Our target was a DUF177 domain-containing protein from a Gemmatimonadota bacterium, possibly just one domain of it. Its site spanned strands, loops and helices, mixing exposed leucines with acidic and basic side chains. We began with a helical minibinder of 70 residues.

Target: MLTLDLVRLRQERTLPVEASVDADADLWAGSGLVFQGPIEIKAAAQVTADGGVLIRGQWDADVRYECGRCLDPLDVGGSRELSLLWMPADGWETDDPDVRTIGPGERTLDFAEAFREEVLLELPRYVLPEEDEEGRCSSCGKTTDGFRREGDQRGSDPRWAKLKALKSE

Starting binder: GEPEREVFRLFLRRVSRYAKMFGRLKADPESRRRFAAIVRIIRRDPELAFGHYREYLRELKDLLLAAALQ

In silico complex, binder last:
């Protein structure tokens, strides 16, 4: 299970968070995700200045996709960032289901649902490998004759381009 | 599909969560303006914003974490 000892965290100010989630865990039910091995978490928890909890680090997963060009199986691995934040419950409305809070008397934190949400939001929804010079999928080598490249219409949002231009760099 | 629809709902829920949390934190005026602008952009046309949802969420998260770790 994905749980954090809050009593110990508050005493020590930081704790390692290292866990392995089975590829077939019930956590992934309904997600549409197919993992090729366990999902590995390597992170740390810390108490924030106002008494909340931040879990920060990395998670690694190997995910089975259908190649967006040839529809053959395609395994995509990699490490991704993890950042999960709970606010202290004092000063918050406790009936707001969207805000994650932590009360001063809570002894353990179950972060499994928060982790599931993070995984669902971070993983690509499909994978479209590059084509080589002969018009073949660079991942599987098969031709892509007649394929429509539906990924080319990934909701181009000119407002995103404008937002990037507003950065100080 | 149904998984894509779940991710879209999670995207909007995450934006709402970040907005509520950020509103309780102290941040400089420029960070507040940028955060509000991003939320406004997303809420005006959420389906269009979904094409870059990971990038939008990353911008909001960076602002949120910077304020939270002050």
């Amino acid at each position: 299970m994905l749980t954090l000892d809050l009593v110990r965290l508050r005493q020590e100010r930081t704790l390692p968070v290292e866990a392995s989630v089975d590829a077939d865990a019930d956590l992934w039910a309904g997600s549409g995700l197919v993992f090729q091995g366990p999902i590995e978490i390597k992170a740390a928890a810390q108490v924030t200045a106002d008494g909340g909890v931040l879990i920060r680090g990395q998670w690694d997963a190997d995910v089975r996709y259908e190649c967006g060009r040839c529809l053959d199986p395609l395994d995509v691995g990699g490490s991704r960032e993890l950042s999960l934040l709970w606010m202290p419950a004092d000063g918050w409305e406790t009936d707001d289901p969207d805000v994650r809070t932590i009360g001063p008397g809570e002894r353990t934190l179950d972060f499994a649902e928060a982790f599931r949400e993070e995984v669902l939001l971070e993983l690509p929804r499909y994978v479209l490998p590059e084509e080589d010079e002969e018009g073949r999928c660079s991942s599987c080598g098969k031709t892509t004759d007649g394929f429509r490249r539906e990924g080319d219409q990934r909701g181009s949002d000119p407002r995103w381009a404008k937002l990037k231009a507003l950065k100080s760099e | 599909g149904e998984p894509e629809r779940e991710v879209f709902r999670l995207f909007l829920r995450r934006v709402s969560r970040y907005a509520k949390m950020f509103g309780r934190l102290k941040a400089d005026p420029e960070s507040r303006r940028r955060f509000a602008a991003i939320v406004r952009i997303i809420r005006r046309d959420p389906e269009l914003a979904f094409g870059h949802y990971r990038e939008y969420l990353r911008e909001l998260k960076d602002l949120l974490l910077a304020a939270a770790l002050q």

Structures and binding effects alike were computed by a model, not measured. A script chose the swaps, always applying them to the best binder so far, which I'll call the working design.

## Design 1: R34L+R58K

In the binder, Arg34 rested against the target's Leu163, and Arg58 formed a salt bridge with its Glu81. Predicted binding was essentially unchanged, so we kept the starting sequence. Leu34 met the target's Lys167 and Lys58 found no lasting partner, suggesting that the bridge was dispensable.

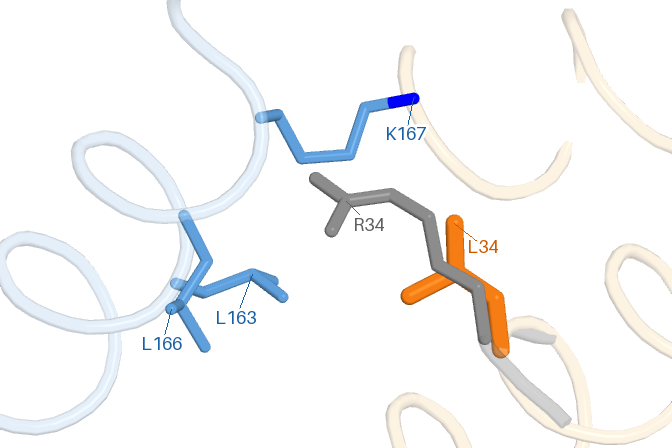
R34L near target Leu163 and Lys167, with the old side chain gray, the new one orange and target residues blue. Dashes in these pictures mark polar contacts in a single prediction; the text counts only contacts that most of the models share.

## Design 2: P3N+E4Y

Binder Pro3 grazed the target's Ser31 and Arg125, while Glu4 paired with Arg125. This design scored level with the working design. Asn3 only brushed Ser31, and Tyr4 lay against Arg125, perhaps trading charge attraction for ring contact.

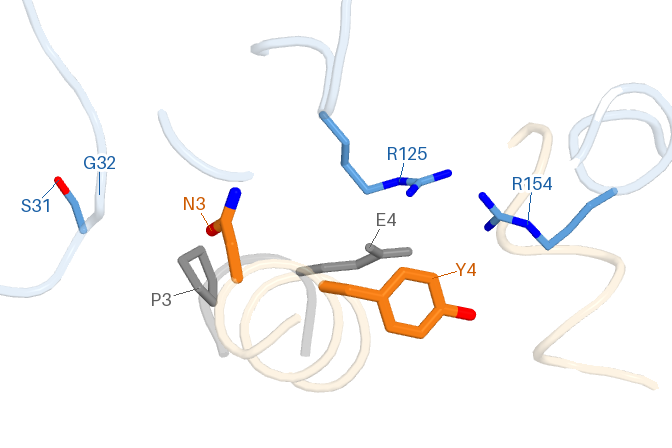
P3N+E4Y beside target Ser31 and Arg125.

## Design 3: G23A+L48A

Binder Gly23 had no stable partner, whereas Leu48 leaned on the target's Asp157 and Arg159. Predicted affinity hardly moved. Ala23 stayed out of the interface and Ala48 just skimmed the old partners, so the leucine's bulk apparently mattered little.

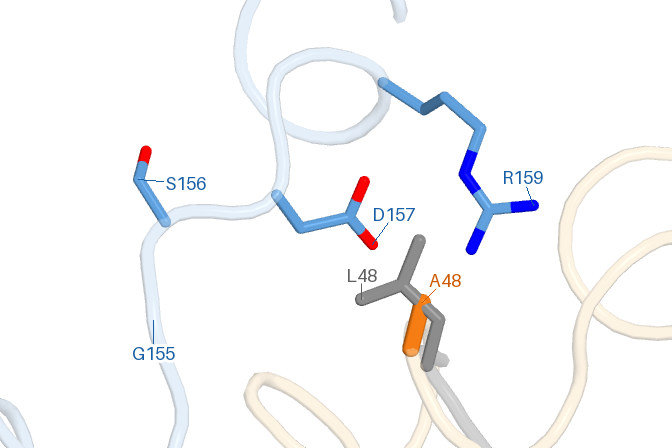
L48A near target Asp157 and Arg159.

## Design 4: R13T+L48E

Binder Arg13 bridged to the target's Asp98 and Glu117, and Leu48 again started against Asp157 and Arg159. By the model, the result was about as likely to bind. Thr13 gave up the bridges, and Glu48 put negative charge near Asp157. New hydrogen bonds from binder Tyr53 and Arg54 to the target backbone may have compensated.

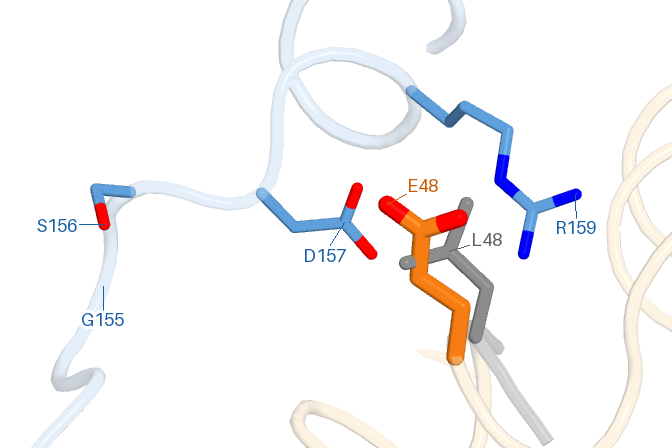
L48E near target Asp157 and Arg159.

## Design 5: E6K+I41V

Binder Glu6 paired with the target's Arg116, and Ile41 met Arg159 through close contact and a backbone hydrogen bond. Predicted binding held steady. Lys6 hydrogen-bonded to the backbone of target Gly30, possibly offsetting repulsion from Arg116. Val41 kept isoleucine's contacts and added target Leu163.

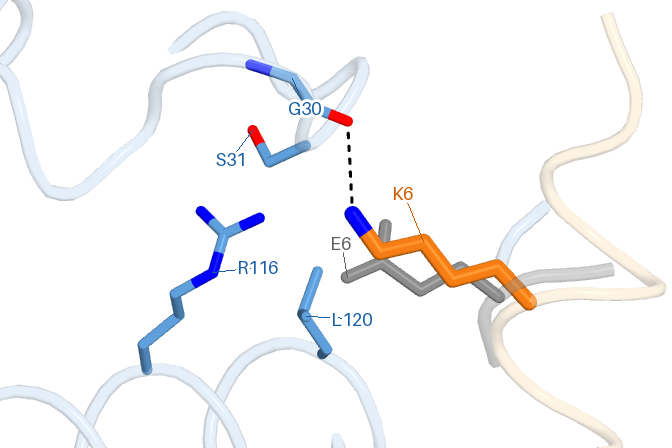
E6K beside target Gly30 and Arg116.

## Design 6: P3Q+V7I

Binder Pro3 lay at the fringe of the target's Ser31 and Arg125, and Val7 scarcely reached Leu120, Leu121 and Arg125. Predicted binding was stronger, and this became the working design. Gln3 remained peripheral, but Ile7 settled against Leu120 and Arg125. Its extra carbon plausibly filled a gap, though the swaps were not tested separately.

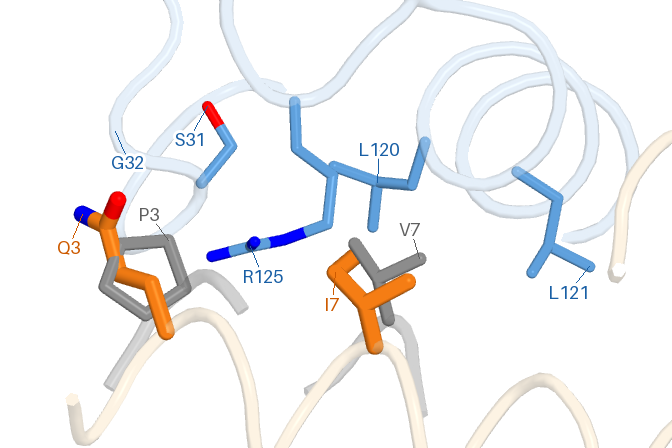
P3Q+V7I with target Ser31, Leu120 and Arg125.

## Design 7: R14Q+L65I

Binder Arg14 bridged to the target's Glu117 and Glu118 and touched Leu121, but sat near the positive Arg100. Leu65 only grazed the target's Leu54, Ser83 and Leu85. The pair scored above the working design and was carried forward. Gln14 retained Leu121 while shedding both the bridges and the repulsion, and Ile65 nestled against Leu54 and Leu85. Charge relief, a closer hydrophobic fit, or both could explain the gain.

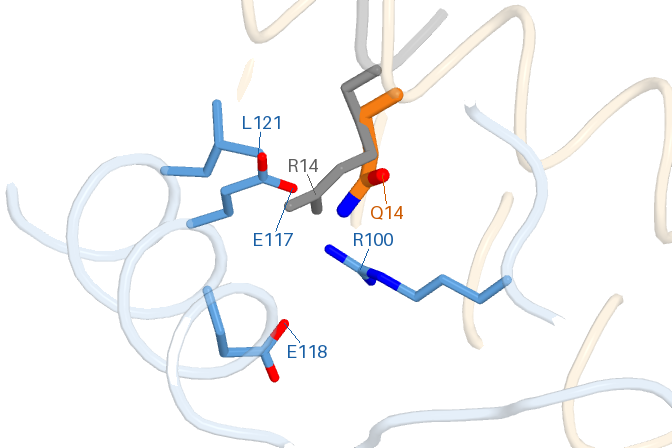
R14Q among target Arg100, Glu117, Glu118 and Leu121.

## Design 8: I7V+L48A

Binder Ile7 rested on the target's Leu120, and Leu48 now lay against Arg159 and Leu163. Predicted affinity stayed about the same. Val7 loosened its hold and Ala48 lost contact, while binder Glu6 regained a bridge to target Arg116. That cautions us against crediting Ile7 alone for the earlier gain.

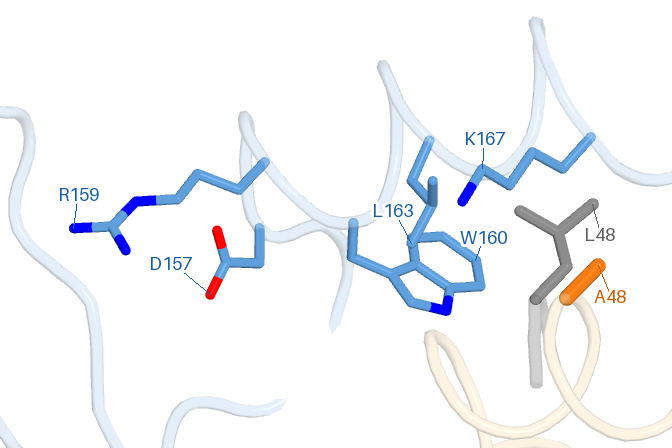
L48A near target Arg159 and Leu163.

## Design 9: Q3L+K61T

Binder Gln3 brushed the target's Ser31 and Gly32, while Lys61 touched Ser83 and paired with Glu118. The model found binding neither more nor less likely. Leu3 stayed marginal and Thr61 hardly reached Ser83, so this salt bridge also seemed expendable.

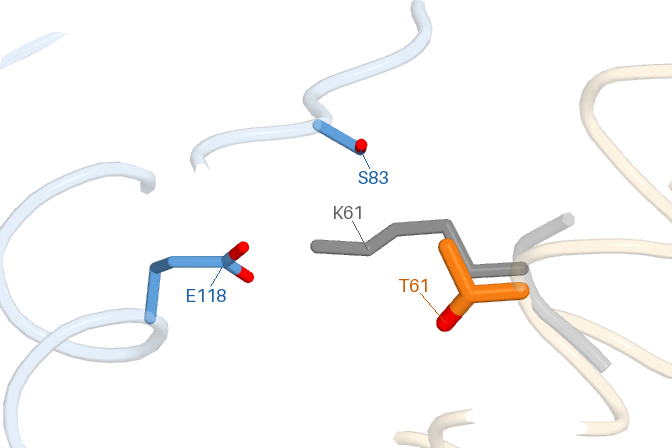
K61T near target Ser83 and Glu118.

## Design 10: R24D+L48Y

Binder Arg24 skimmed the target's Met87, and Leu48 contacted Arg159 and Leu163. The design scored on a par with the working design. Asp24 met target Trp92, and Tyr48 kept only Arg159. Position 48 had now accepted small, acidic and aromatic residues, suggesting a permissive edge.

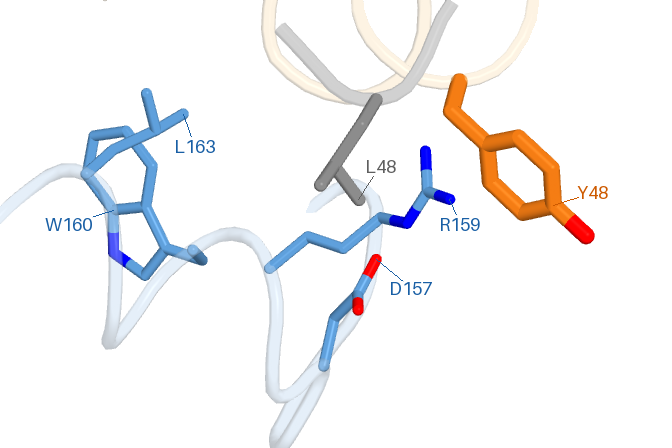
L48Y beside target Arg159 and Leu163.

## Design 11: L10I+Y53F

Binder Leu10 sat against the target's Glu117, Leu120 and Leu121, and Tyr53 against Leu121 and Arg125. There was no clear shift in predicted binding. Ile10 kept the same partners, and Phe53 held Leu121 but lost Arg125. Preserving hydrophobic cover over the leucines was probably enough.

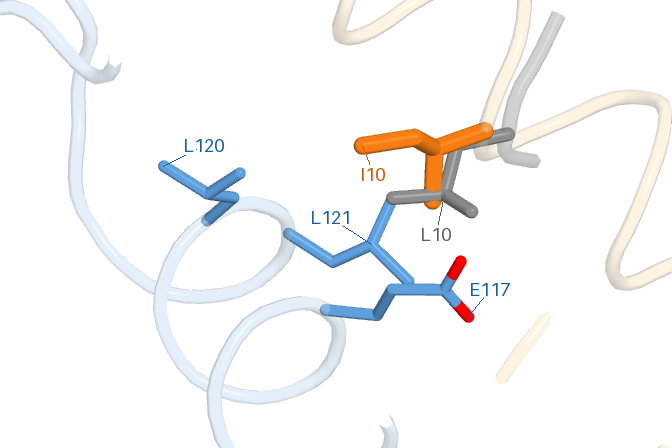
L10I against target Glu117, Leu120 and Leu121.

## Design 12: R32K+H52N

Binder Arg32 had no persistent partner, and His52 rested on the target's Trp160. Predicted affinity was comparable. Lys32 remained unengaged, while Asn52 kept Trp160 and hydrogen-bonded to the backbone of target Ser156 and Asp157. The contacts don't explain why this brought no gain.

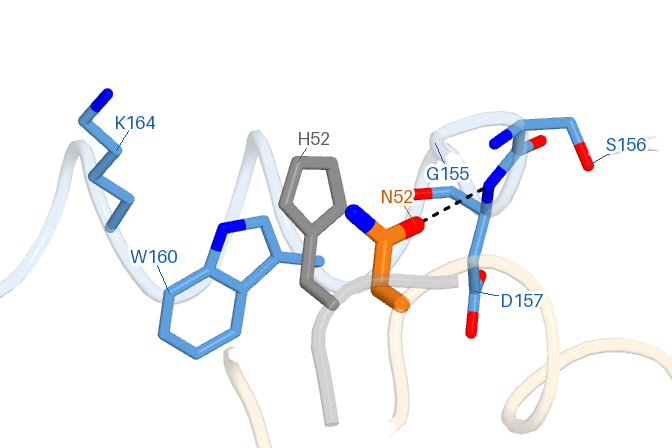
H52N with target Ser156, Asp157 and Trp160.

## Design 13: R58Y+K61Y

Binder Arg58 paired with the target's Glu81, while Lys61 paired with Glu118 and touched Ser83. Predicted binding was far weaker, and the swaps were dropped. Tyr58 hydrogen-bonded to target Glu122 and Tyr61 to Ser83, but the salt bridges vanished. Each bridge had been lost before without penalty, so the likely cost was losing them together, or accommodating bulky rings.

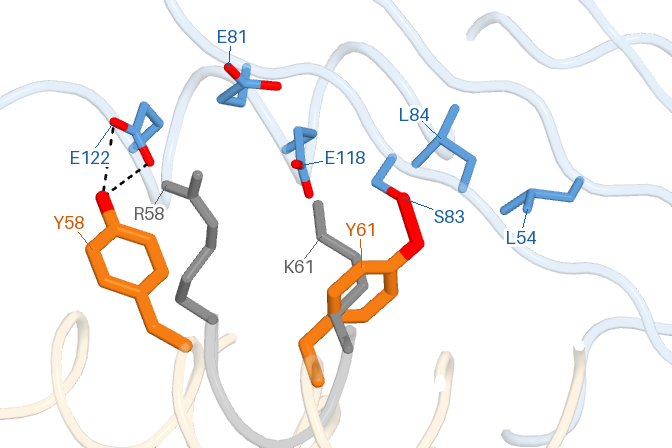
R58Y+K61Y among target Glu81, Ser83, Glu118 and Glu122.

## Design 14: L10E+R17D

Binder Leu10 covered the target's Glu117, Leu120 and Leu121. Arg17 bridged to Glu117, hydrogen-bonded to the Asp98 backbone and lay against Arg100. By the model, this design was much less likely to bind, and it was set aside. Glu10 lost Leu120 and faced Glu117, Asp17 faced Asp98, and binder Arg13 lost its Asp98 bridge. Acid meeting acid probably hurt, as may putting charge on a hydrophobic patch, but we can't divide the blame between the swaps.

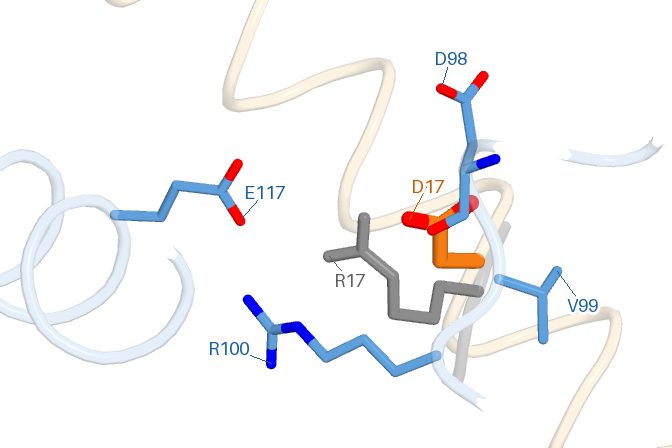
R17D near target Asp98, Arg100 and Glu117.

## Design 15: M21F+L64M

Binder Met21 touched the target's Leu85 and Met87, and Leu64 shared Leu85. Predicted affinity was much as before. Phe21 extended to target Trp92, Val99 and Arg100, while Met64 retained Leu85. The patch seemed to tolerate different hydrophobic shapes without rewarding extra reach.

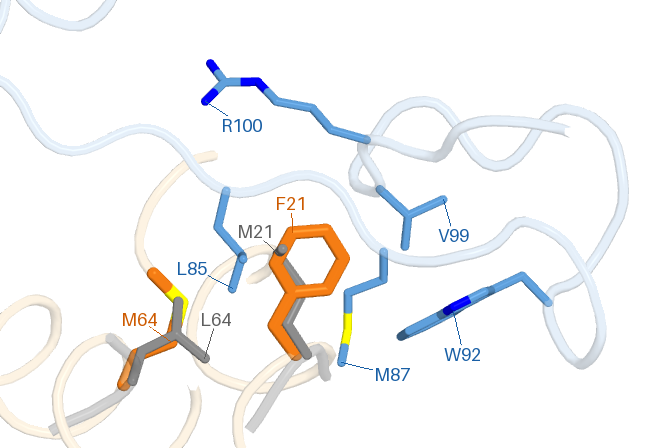
M21F+L64M around target Leu85, Met87 and Trp92.

## Design 16: E4S+K20I

Binder Glu4 paired with the target's Arg125, while Lys20 bridged to Asp96 and leaned on Val99. This design scored about even with the working design, which stayed in place. Ser4 hydrogen-bonded to Arg125, and Ile20 contacted target Trp92, Asp96 and Val99, perhaps making up for the lost charge pairs.

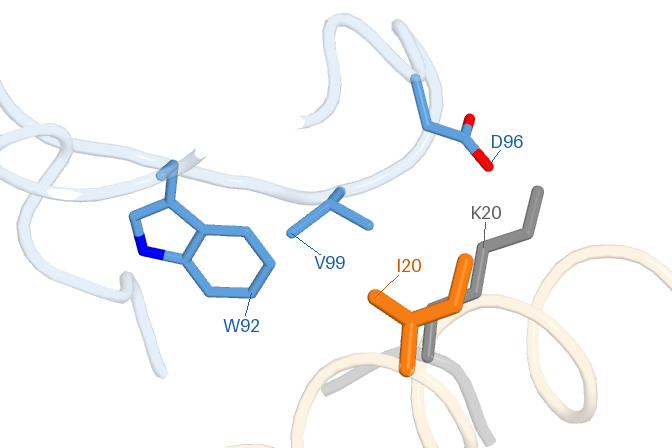
K20I beside target Trp92, Asp96 and Val99.

## What the predictions favored

The best overall was design 7, carrying P3Q+V7I+R14Q+L65I. Its predicted binding was stronger than the starting binder's, and its interface was modelled with confidence.

Final binder: GEQEREIFRLFLRQVSRYAKMFGRLKADPESRRRFAAIVRIIRRDPELAFGHYREYLRELKDLLIAAALQ

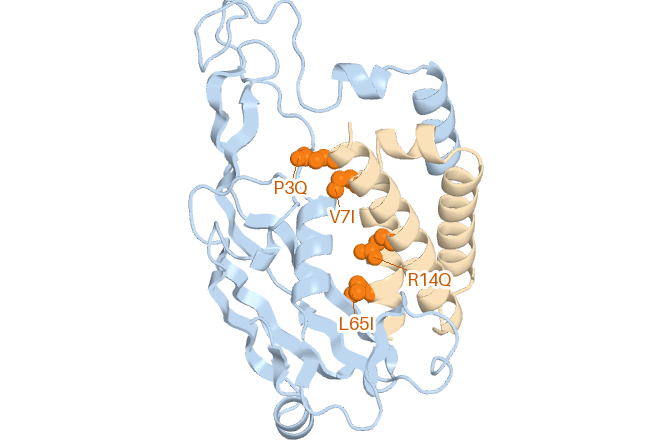
The final complex, with the target pale blue, the binder pale orange and side chains that differ from the start as orange spheres.

So what did this target want? The predictions favored hydrophobic side chains over its exposed leucines. Binder Ile7, Leu10, Tyr53 and Leu57 covered target Leu120 and Leu121, with neutral Gln14 alongside. Binder Met21, Leu64, Ile65 and Leu69 covered the strand patch of target Leu54, Leu85 and Met87. Both gains included an isoleucine at one of these patches, though neither isolated it.

Around this core, the predictions favored keeping Arg17 toward the target's Asp98 and Glu117, and a positive charge at binder position 58 or 61 toward its glutamates. Binder positions 3, 4 and 48 accepted varied chemistry. The combinations to avoid, by the model, were acids at 10 and 17 together, and tyrosines at 58 and 61 together.